Interviewer: How does a small helical binder grip a surface where greasy patches lie among acidic side chains, with arginines clustered at one end?

Designer: That is the problem posed by this MerR family transcriptional regulator from Bacillales. Every structure and binding outcome here is computed, not measured.

Interviewer: The target sequence is: MLYKIDEVAKECNLTKRSIRYYEEIGLIPPPERSEGGFRLYSDQHIERLKKIMNVRDVLGFSLQEVQEYMAISEAFEEFRIQYRENKEKMNDDERKEKLLGAEEILSQQLNMIDEKLKKMNDIRNEMNEMYQRVRKALEQ

The starting binder, 68 residues long, is: MTREEKKEAIKLLKEMVKEKEELIEKMEKEAGGKMSPNALLEKVKTKNQIWRLEFEIDELEEELKEEE

Folding the sequences together gives this model.
């Protein structure tokens, strides 16, 4: 199905400006045009926008971080399919080389997540310290 | 930008898209369907650059239509 930008914005809980900016920076592919010249977005655009929002909103990534995260995810998905189709045609050295490369790019993605988890945990620890002080005061 | 400058920019941008598409085809052909993970990452980033260029082309083409 194809959708106008207003429908996509409502479905993804995004502003039209954000959607247009993601197009501008190459985070989503350009939409098709209707006969009247209106932008038409596909279900694939919506799916991709929802993934972008999840990473940005849940993990607190900057748009630059979102671009890198998405690129690694896409590269790994294509690798996974390709590897499954070819692994019995590879010798052990080729398989190990491919898997080491996959380990490298996934490690980058995990490091990005780990940095956010550390910051979140630091905030939690600060709040817990304040919480414990209040609890101690209440015991008096 | 003038109309002629917009037309020249579109031509240049389309040439850049074609060059990047040819790079991806070359990468795929040389790998024979067995691209390394880092090569796949580079392919994806190149596709994102193509999307940026296509957005610019679309914007300029719409401006030319509106000026007619």
């Amino acid at each position: 199905m194809l959708y106008k930008i207003d429908e996509v914005a409502k479905e993804c809980n995004l502003t039209k400006r954000s959607i247009r900016y993601y197009e501008e920076i190459g985070l989503i592919p350009p939409p098709e045009r209707s006969e009247g010249g209106f932008r038409l977005y596909s279900d694939q655009h919506i799916e991709r926008l929802k993934k972008i929002m999840n990473v940005r909103d849940v993990l607190g990534f900057s748009l630059q971080e979102v671009q890198e995260y998405m690129a690694i995810s896409e590269a790994f998905e294509e690798f996974r399919i390709q590897y499954r189709e070819n692994k019995e045609k590879m010798n052990d050295d080729e398989r190990k080389e491919k898997l080491l490369g996959a380990e490298e790019i996934l490690s980058q993605q995990l490091n990005m997540i780990d940095e956010k988890l550390k910051k979140m945990n630091d905030i939690r620890n600060e709040m817990n310290e304040m919480y414990q002080r209040v609890r101690k005061a209440l015991e008096q | 930008m003038t109309r002629e400058e917009k037309k020249e920019a579109i031509k240049l941008l389309k040439e850049m898209v074609k060059e990047k598409e040819e790079l991806i085809e070359k990468m795929e052909k040389e790998a024979g369907g067995k691209m390394s993970p880092n090569a796949l990452l580079e392919k994806v980033k190149t596709k994102n650059q193509i999307w940026r260029l296509e957005f610019e082309i679309d914007e300029l083409e719409e401006e030319l239509k509106e000026e007619e």

Each variant makes swaps in the parent, the best binder so far. With R52Y, would it hold the target more firmly?

Designer: No, about as firmly, the prediction says. On the binder's second helix, arginine and tyrosine both rest against target I25, suggesting that this contact doesn't need a positive charge. We keep the parent.

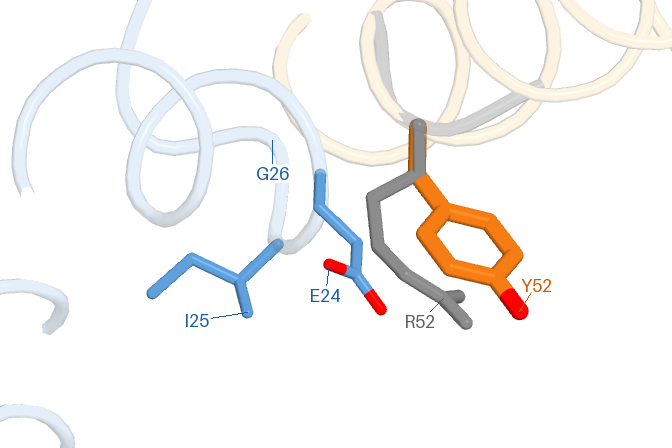
R52Y near target E24, I25 and G26, with the old side chain gray, the new one orange and target residues blue. Throughout, dashed lines are the polar contacts of just the one model drawn; only those that persist from model to model count as bonds in the text.

Interviewer: Does binding rise after K43A+K45Y?

Designer: No, predicted binding falls steeply, with no reliable placement for the binder. These second-helix lysines form salt bridges with target E78 and E68, respectively. Neither replacement is charged, which may explain it, though we can't divide the blame.

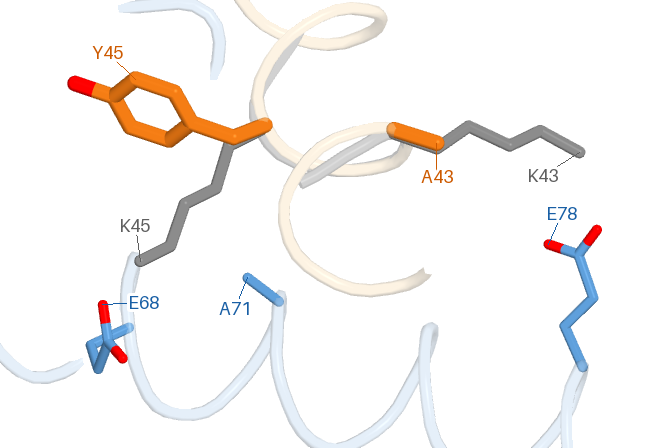
K43A+K45Y overlaid on the parent's pose, near target E68, A71 and E78.

Interviewer: L40R: gain, loss or wash?

Designer: A large predicted loss. On the same helix, L40 nestles against target A75, E78 and F79, while the arginine variant finds no convincing position. This largely greasy spot probably resists burying a charge, despite the glutamate.

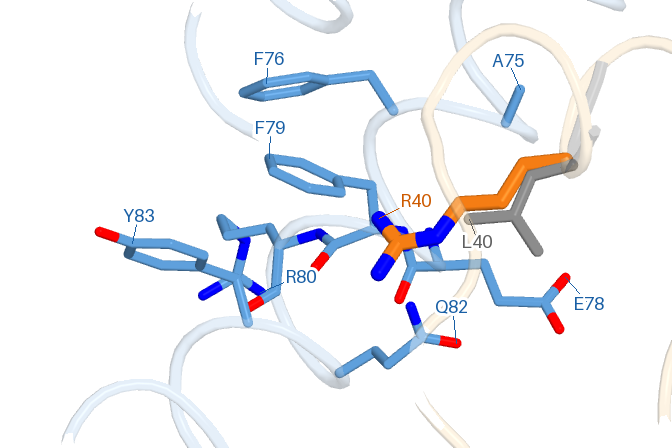
L40R overlaid on the parent's pose, near target A75, E78 and F79.

Interviewer: Would L41Y give a firmer hold?

Designer: No, a far weaker one is predicted, with the docking uncertain. The neighboring binder leucine, L41, fits against target A71, I72 and A75. Tyrosine's rigid ring and hydroxyl may be a poor match for that nonpolar surface.

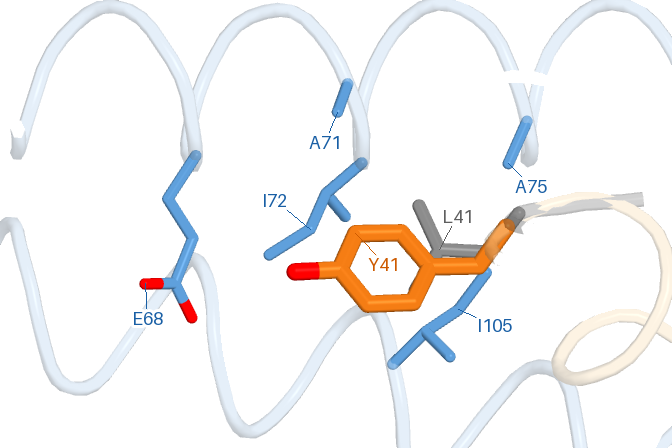
L41Y near target A71, I72 and A75.

Interviewer: Does binding go up with A39D+K47R?

Designer: Yes, predicted binding rises, and this becomes the parent. Neither second-helix position has a lasting target contact beforehand, and D39 still has none. R47 forms a salt bridge with target E74, although it also approaches the like-charged target R48. The bridge may help, but the swaps arrive together, so neither can claim the gain.

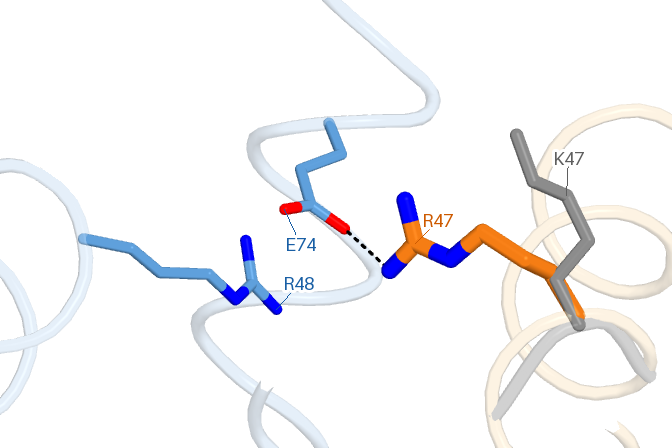
K47R near target R48 and E74.

Interviewer: How does R52E+E62K come out?

Designer: As a heavy predicted loss, without a trustworthy complex. In the parent, R52 lies against target I25 and G26, and E62, farther along the helix, pairs with target R33. Reversing both charges could put glutamate near the target's acidic E23 and E24, and lysine against R33. Either might be responsible.

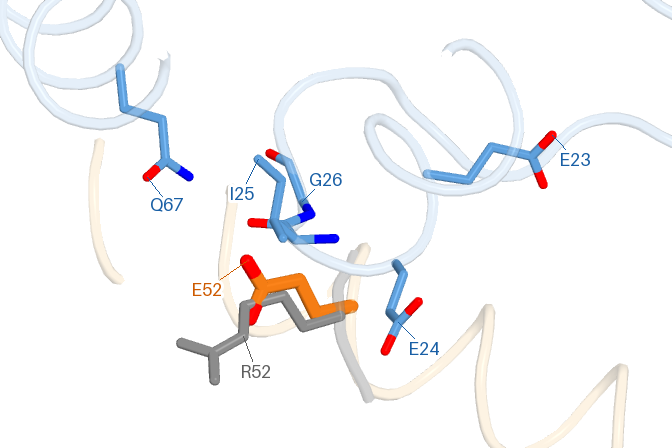
R52E overlaid on the parent's pose, near target E23, E24, I25 and G26.

Interviewer: Would the binder hold tighter with L41M?

Designer: No, far less tightly in the prediction, which yields no dependable arrangement. Methionine is hydrophobic too, but unbranched and more flexible. Taken with the tyrosine result, this suggests that target A71, I72 and A75 favor leucine's particular shape.

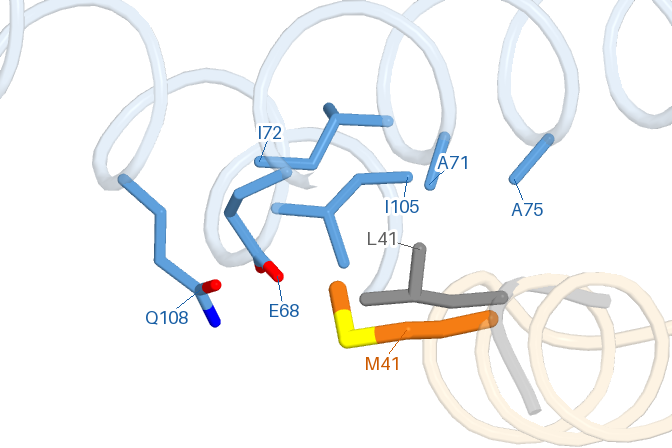
L41M overlaid on the parent's pose, near target A71, I72 and A75.

Interviewer: Does R47L raise binding?

Designer: No, computed binding drops sharply, and the binder's placement becomes unreliable. Leucine removes the repulsion from target R48 but cannot pair with target E74. Since the starting lysine is workable even without a stable contact, I infer that this position prefers a long, positive side chain.

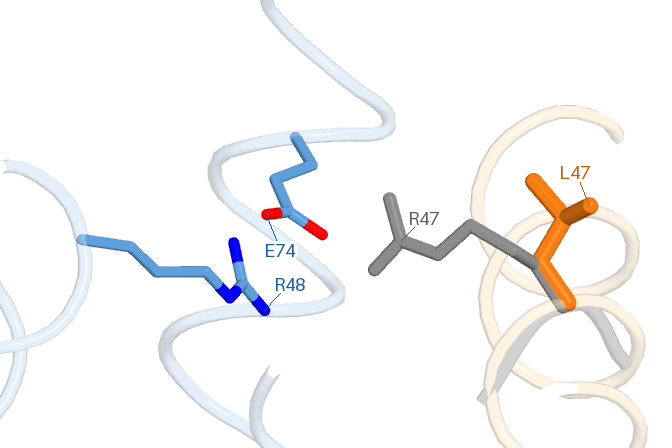
R47L overlaid on the parent's pose, near target R48 and E74.

Interviewer: Gain, loss or wash for W51F?

Designer: A predicted loss. From the second helix, W51 covers the target loop from G26 through P30 and reaches target R48. Phenylalanine keeps much of that but misses L27 and R48, so the smaller ring probably covers too little. A like-charge encounter between binder E28 and target E78 also disappears, without rescuing the variant.

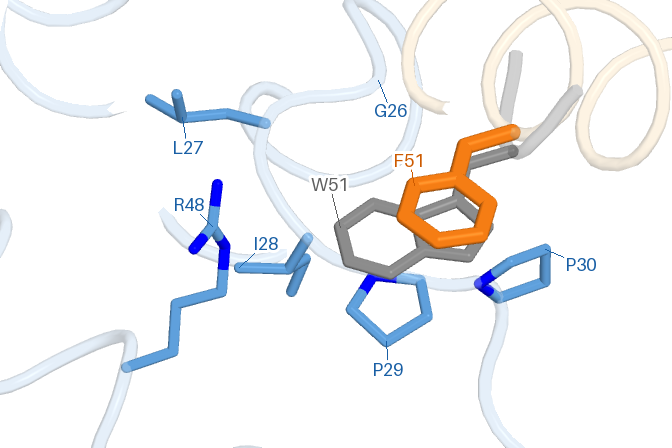
W51F near target G26 through P30 and R48.

Interviewer: Would N38R strengthen the grip?

Designer: Yes, a firmer grip is predicted, so it joins the parent. Near the start of the second helix, N38 hydrogen-bonds to target E104, whereas arginine makes no persistent contact in this variant. The contacts don't explain the gain, though general attraction to an acidic surface is plausible.

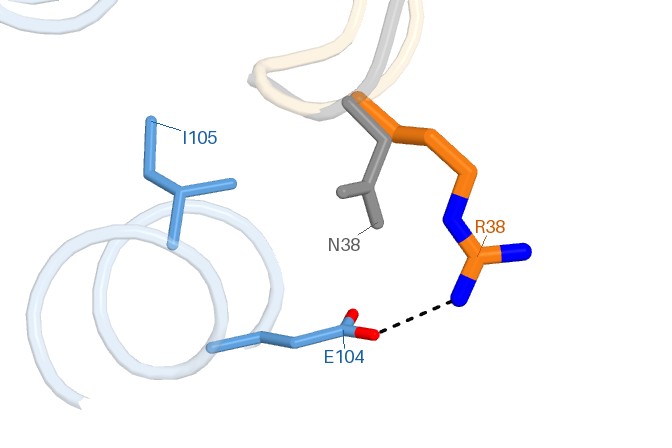
N38R near target E104 and I105.

Interviewer: Is binding higher after W51L?

Designer: No, it is predicted to be far lower, with no credible docking. Leucine lacks the broad, flat face that tryptophan lays on the target's G26 to P30 loop. Alongside phenylalanine, this suggests that the shrinking side chain costs progressively more.

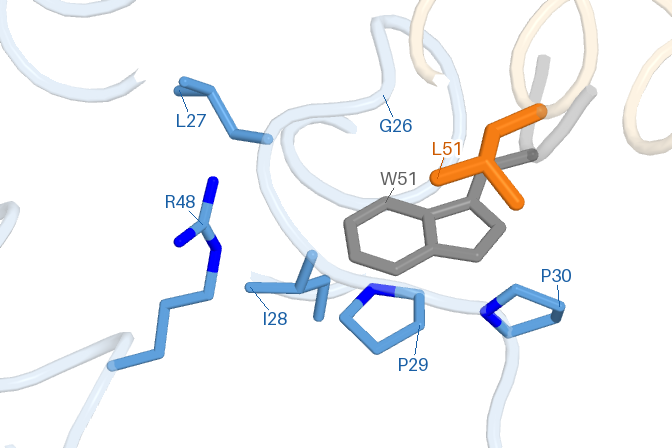
W51L near target G26 through P30 and R48.

Interviewer: What's the verdict on M35F+D58L?

Designer: A predicted loss. In the binder's loop, M35 makes a backbone hydrogen bond to target Q82, while F35 simply leans on that residue. On the second helix, D58 has salt bridges with target R33 and R39, while leucine only grazes P30 and R33. Binder E54 also loses touch with target P30. Giving up polar partners probably hurts, but neither swap is tested alone.

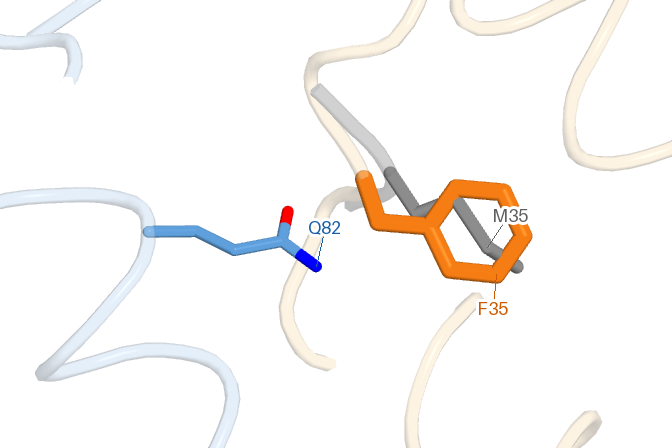
M35F beside target Q82.

Interviewer: With K34F, would it hold more firmly?

Designer: Yes, the prediction is firmer, and we carry it forward. In the binder's loop, K34 touches target N86 and makes a backbone hydrogen bond to target K98. Phenylalanine preserves both and adds packing against target F79, Q82, Y83, M90 and K98. The ring seems to fill a partly aromatic pocket that lysine leaves underused.

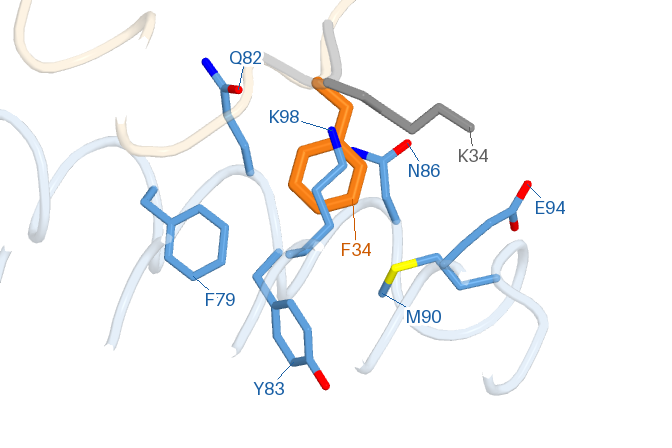
K34F among target F79, Q82, Y83, N86, M90 and K98.

Interviewer: Does P37A lift binding?

Designer: No, predicted binding stays flat. At the head of the second helix, alanine touches the same target residues as proline: F79, G101, A102 and I105. A compact nonpolar group appears sufficient. The parent keeps proline.

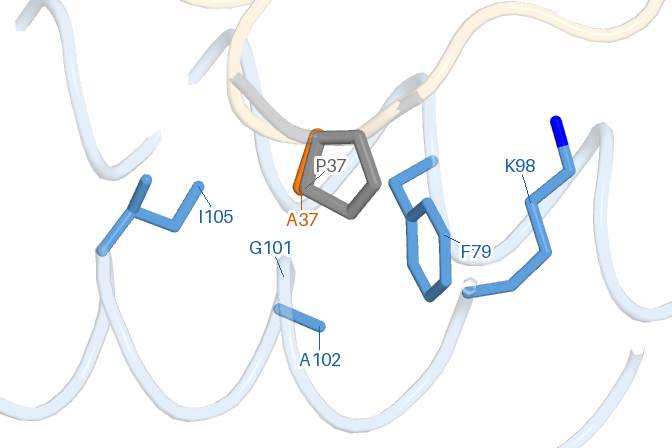
P37A near target F79, G101, A102 and I105.

Interviewer: And W51F on the present parent: gain, loss or wash?

Designer: A predicted loss again. The smaller ring once more misses target L27 and R48. Binder R47 no longer sits close to the like-charged R48, but neither that relief nor the improvements elsewhere seem to replace tryptophan's coverage.

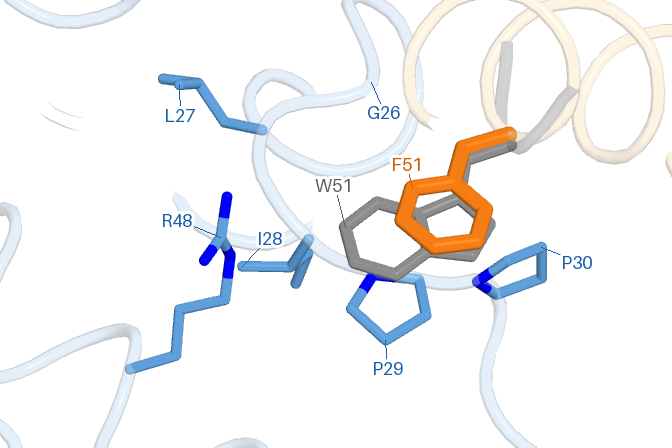
W51F near target G26 through P30 and R48.

Interviewer: Would R47K+E54Q hold on more firmly?

Designer: No, the expected hold is about the same, so the parent stays. Lysine gives up both the bridge to target E74 and the proximity to target R48. Glutamine, farther along the helix, rests on target P30 as glutamate does. Meanwhile binder E62 gains a bridge to target R39, and binder D58 loses one to target R33. These changes may offset each other, but the E74 bridge doesn't look essential.

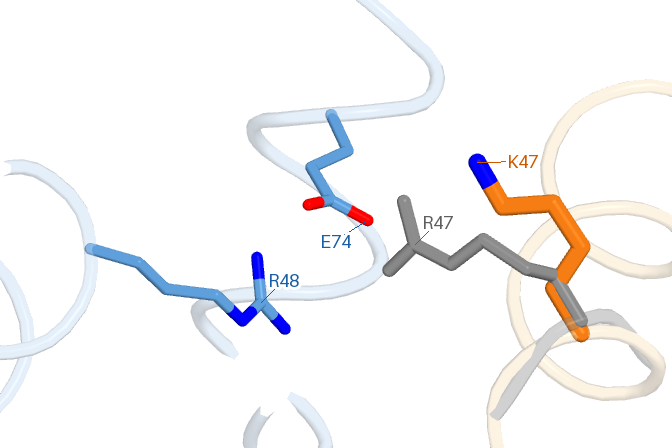
R47K near target R48 and E74.

Interviewer: Does binding climb after Q49E?

Designer: No, it stays level in the prediction. Neither side chain at this second-helix position engages the target consistently, which probably explains why the added charge matters little. We keep glutamine.

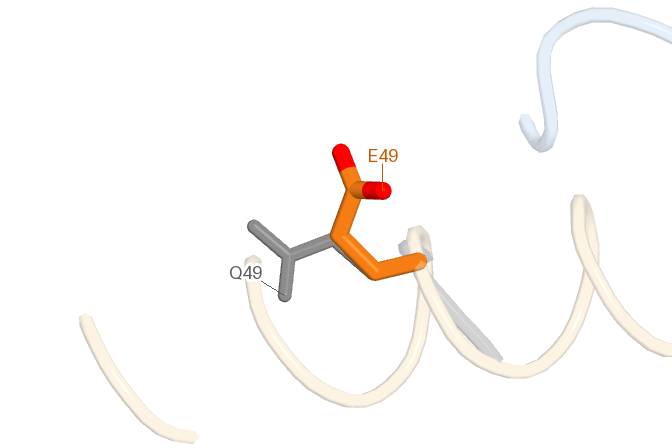
Q49E, with no target residue close enough to draw.

Interviewer: Which design is best overall?

Designer: The one carrying K34F+N38R+A39D+K47R. Its predicted binding is far better than the start's, with a confidently modelled interface in which binder R38 now forms a salt bridge with target E104.

Its sequence is: MTREEKKEAIKLLKEMVKEKEELIEKMEKEAGGFMSPRDLLEKVKTRNQIWRLEFEIDELEEELKEEE

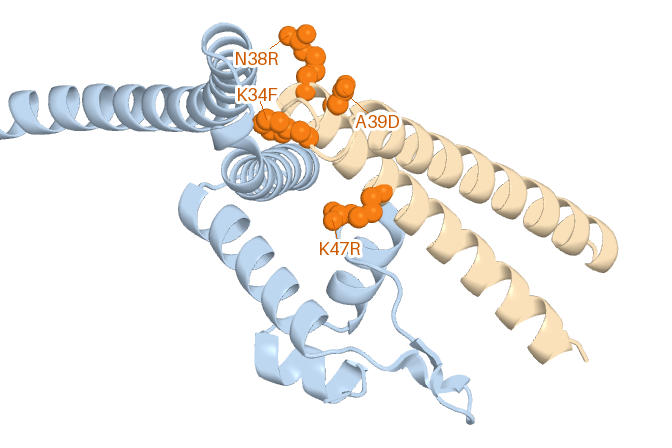
The final complex, with the target pale blue, the binder pale orange and side chains that differ from the start as orange spheres.

Interviewer: What does this target want from a binder?

Designer: The predictions favor well-fitted hydrophobic anchors: phenylalanine at binder position 34 for the pocket around target F79 and Y83, leucines at 40 and 41 around target A75, and tryptophan at 51 across the target loop. Proline or alanine suits binder position 37, while 49 tolerates a change in charge.

Around those anchors, they favor positive side chains at binder positions 38, 43, 45 and 47, facing the target's glutamates, and acidic ones at 58, 59 and 62, facing its arginines. Several of those preferences rest on paired swaps, and 59 on modelled contacts alone. They disfavor shrinking the tryptophan, reshaping L41, putting arginine at 40 or leucine at 47, and stripping or reversing the charges that pair across the interface.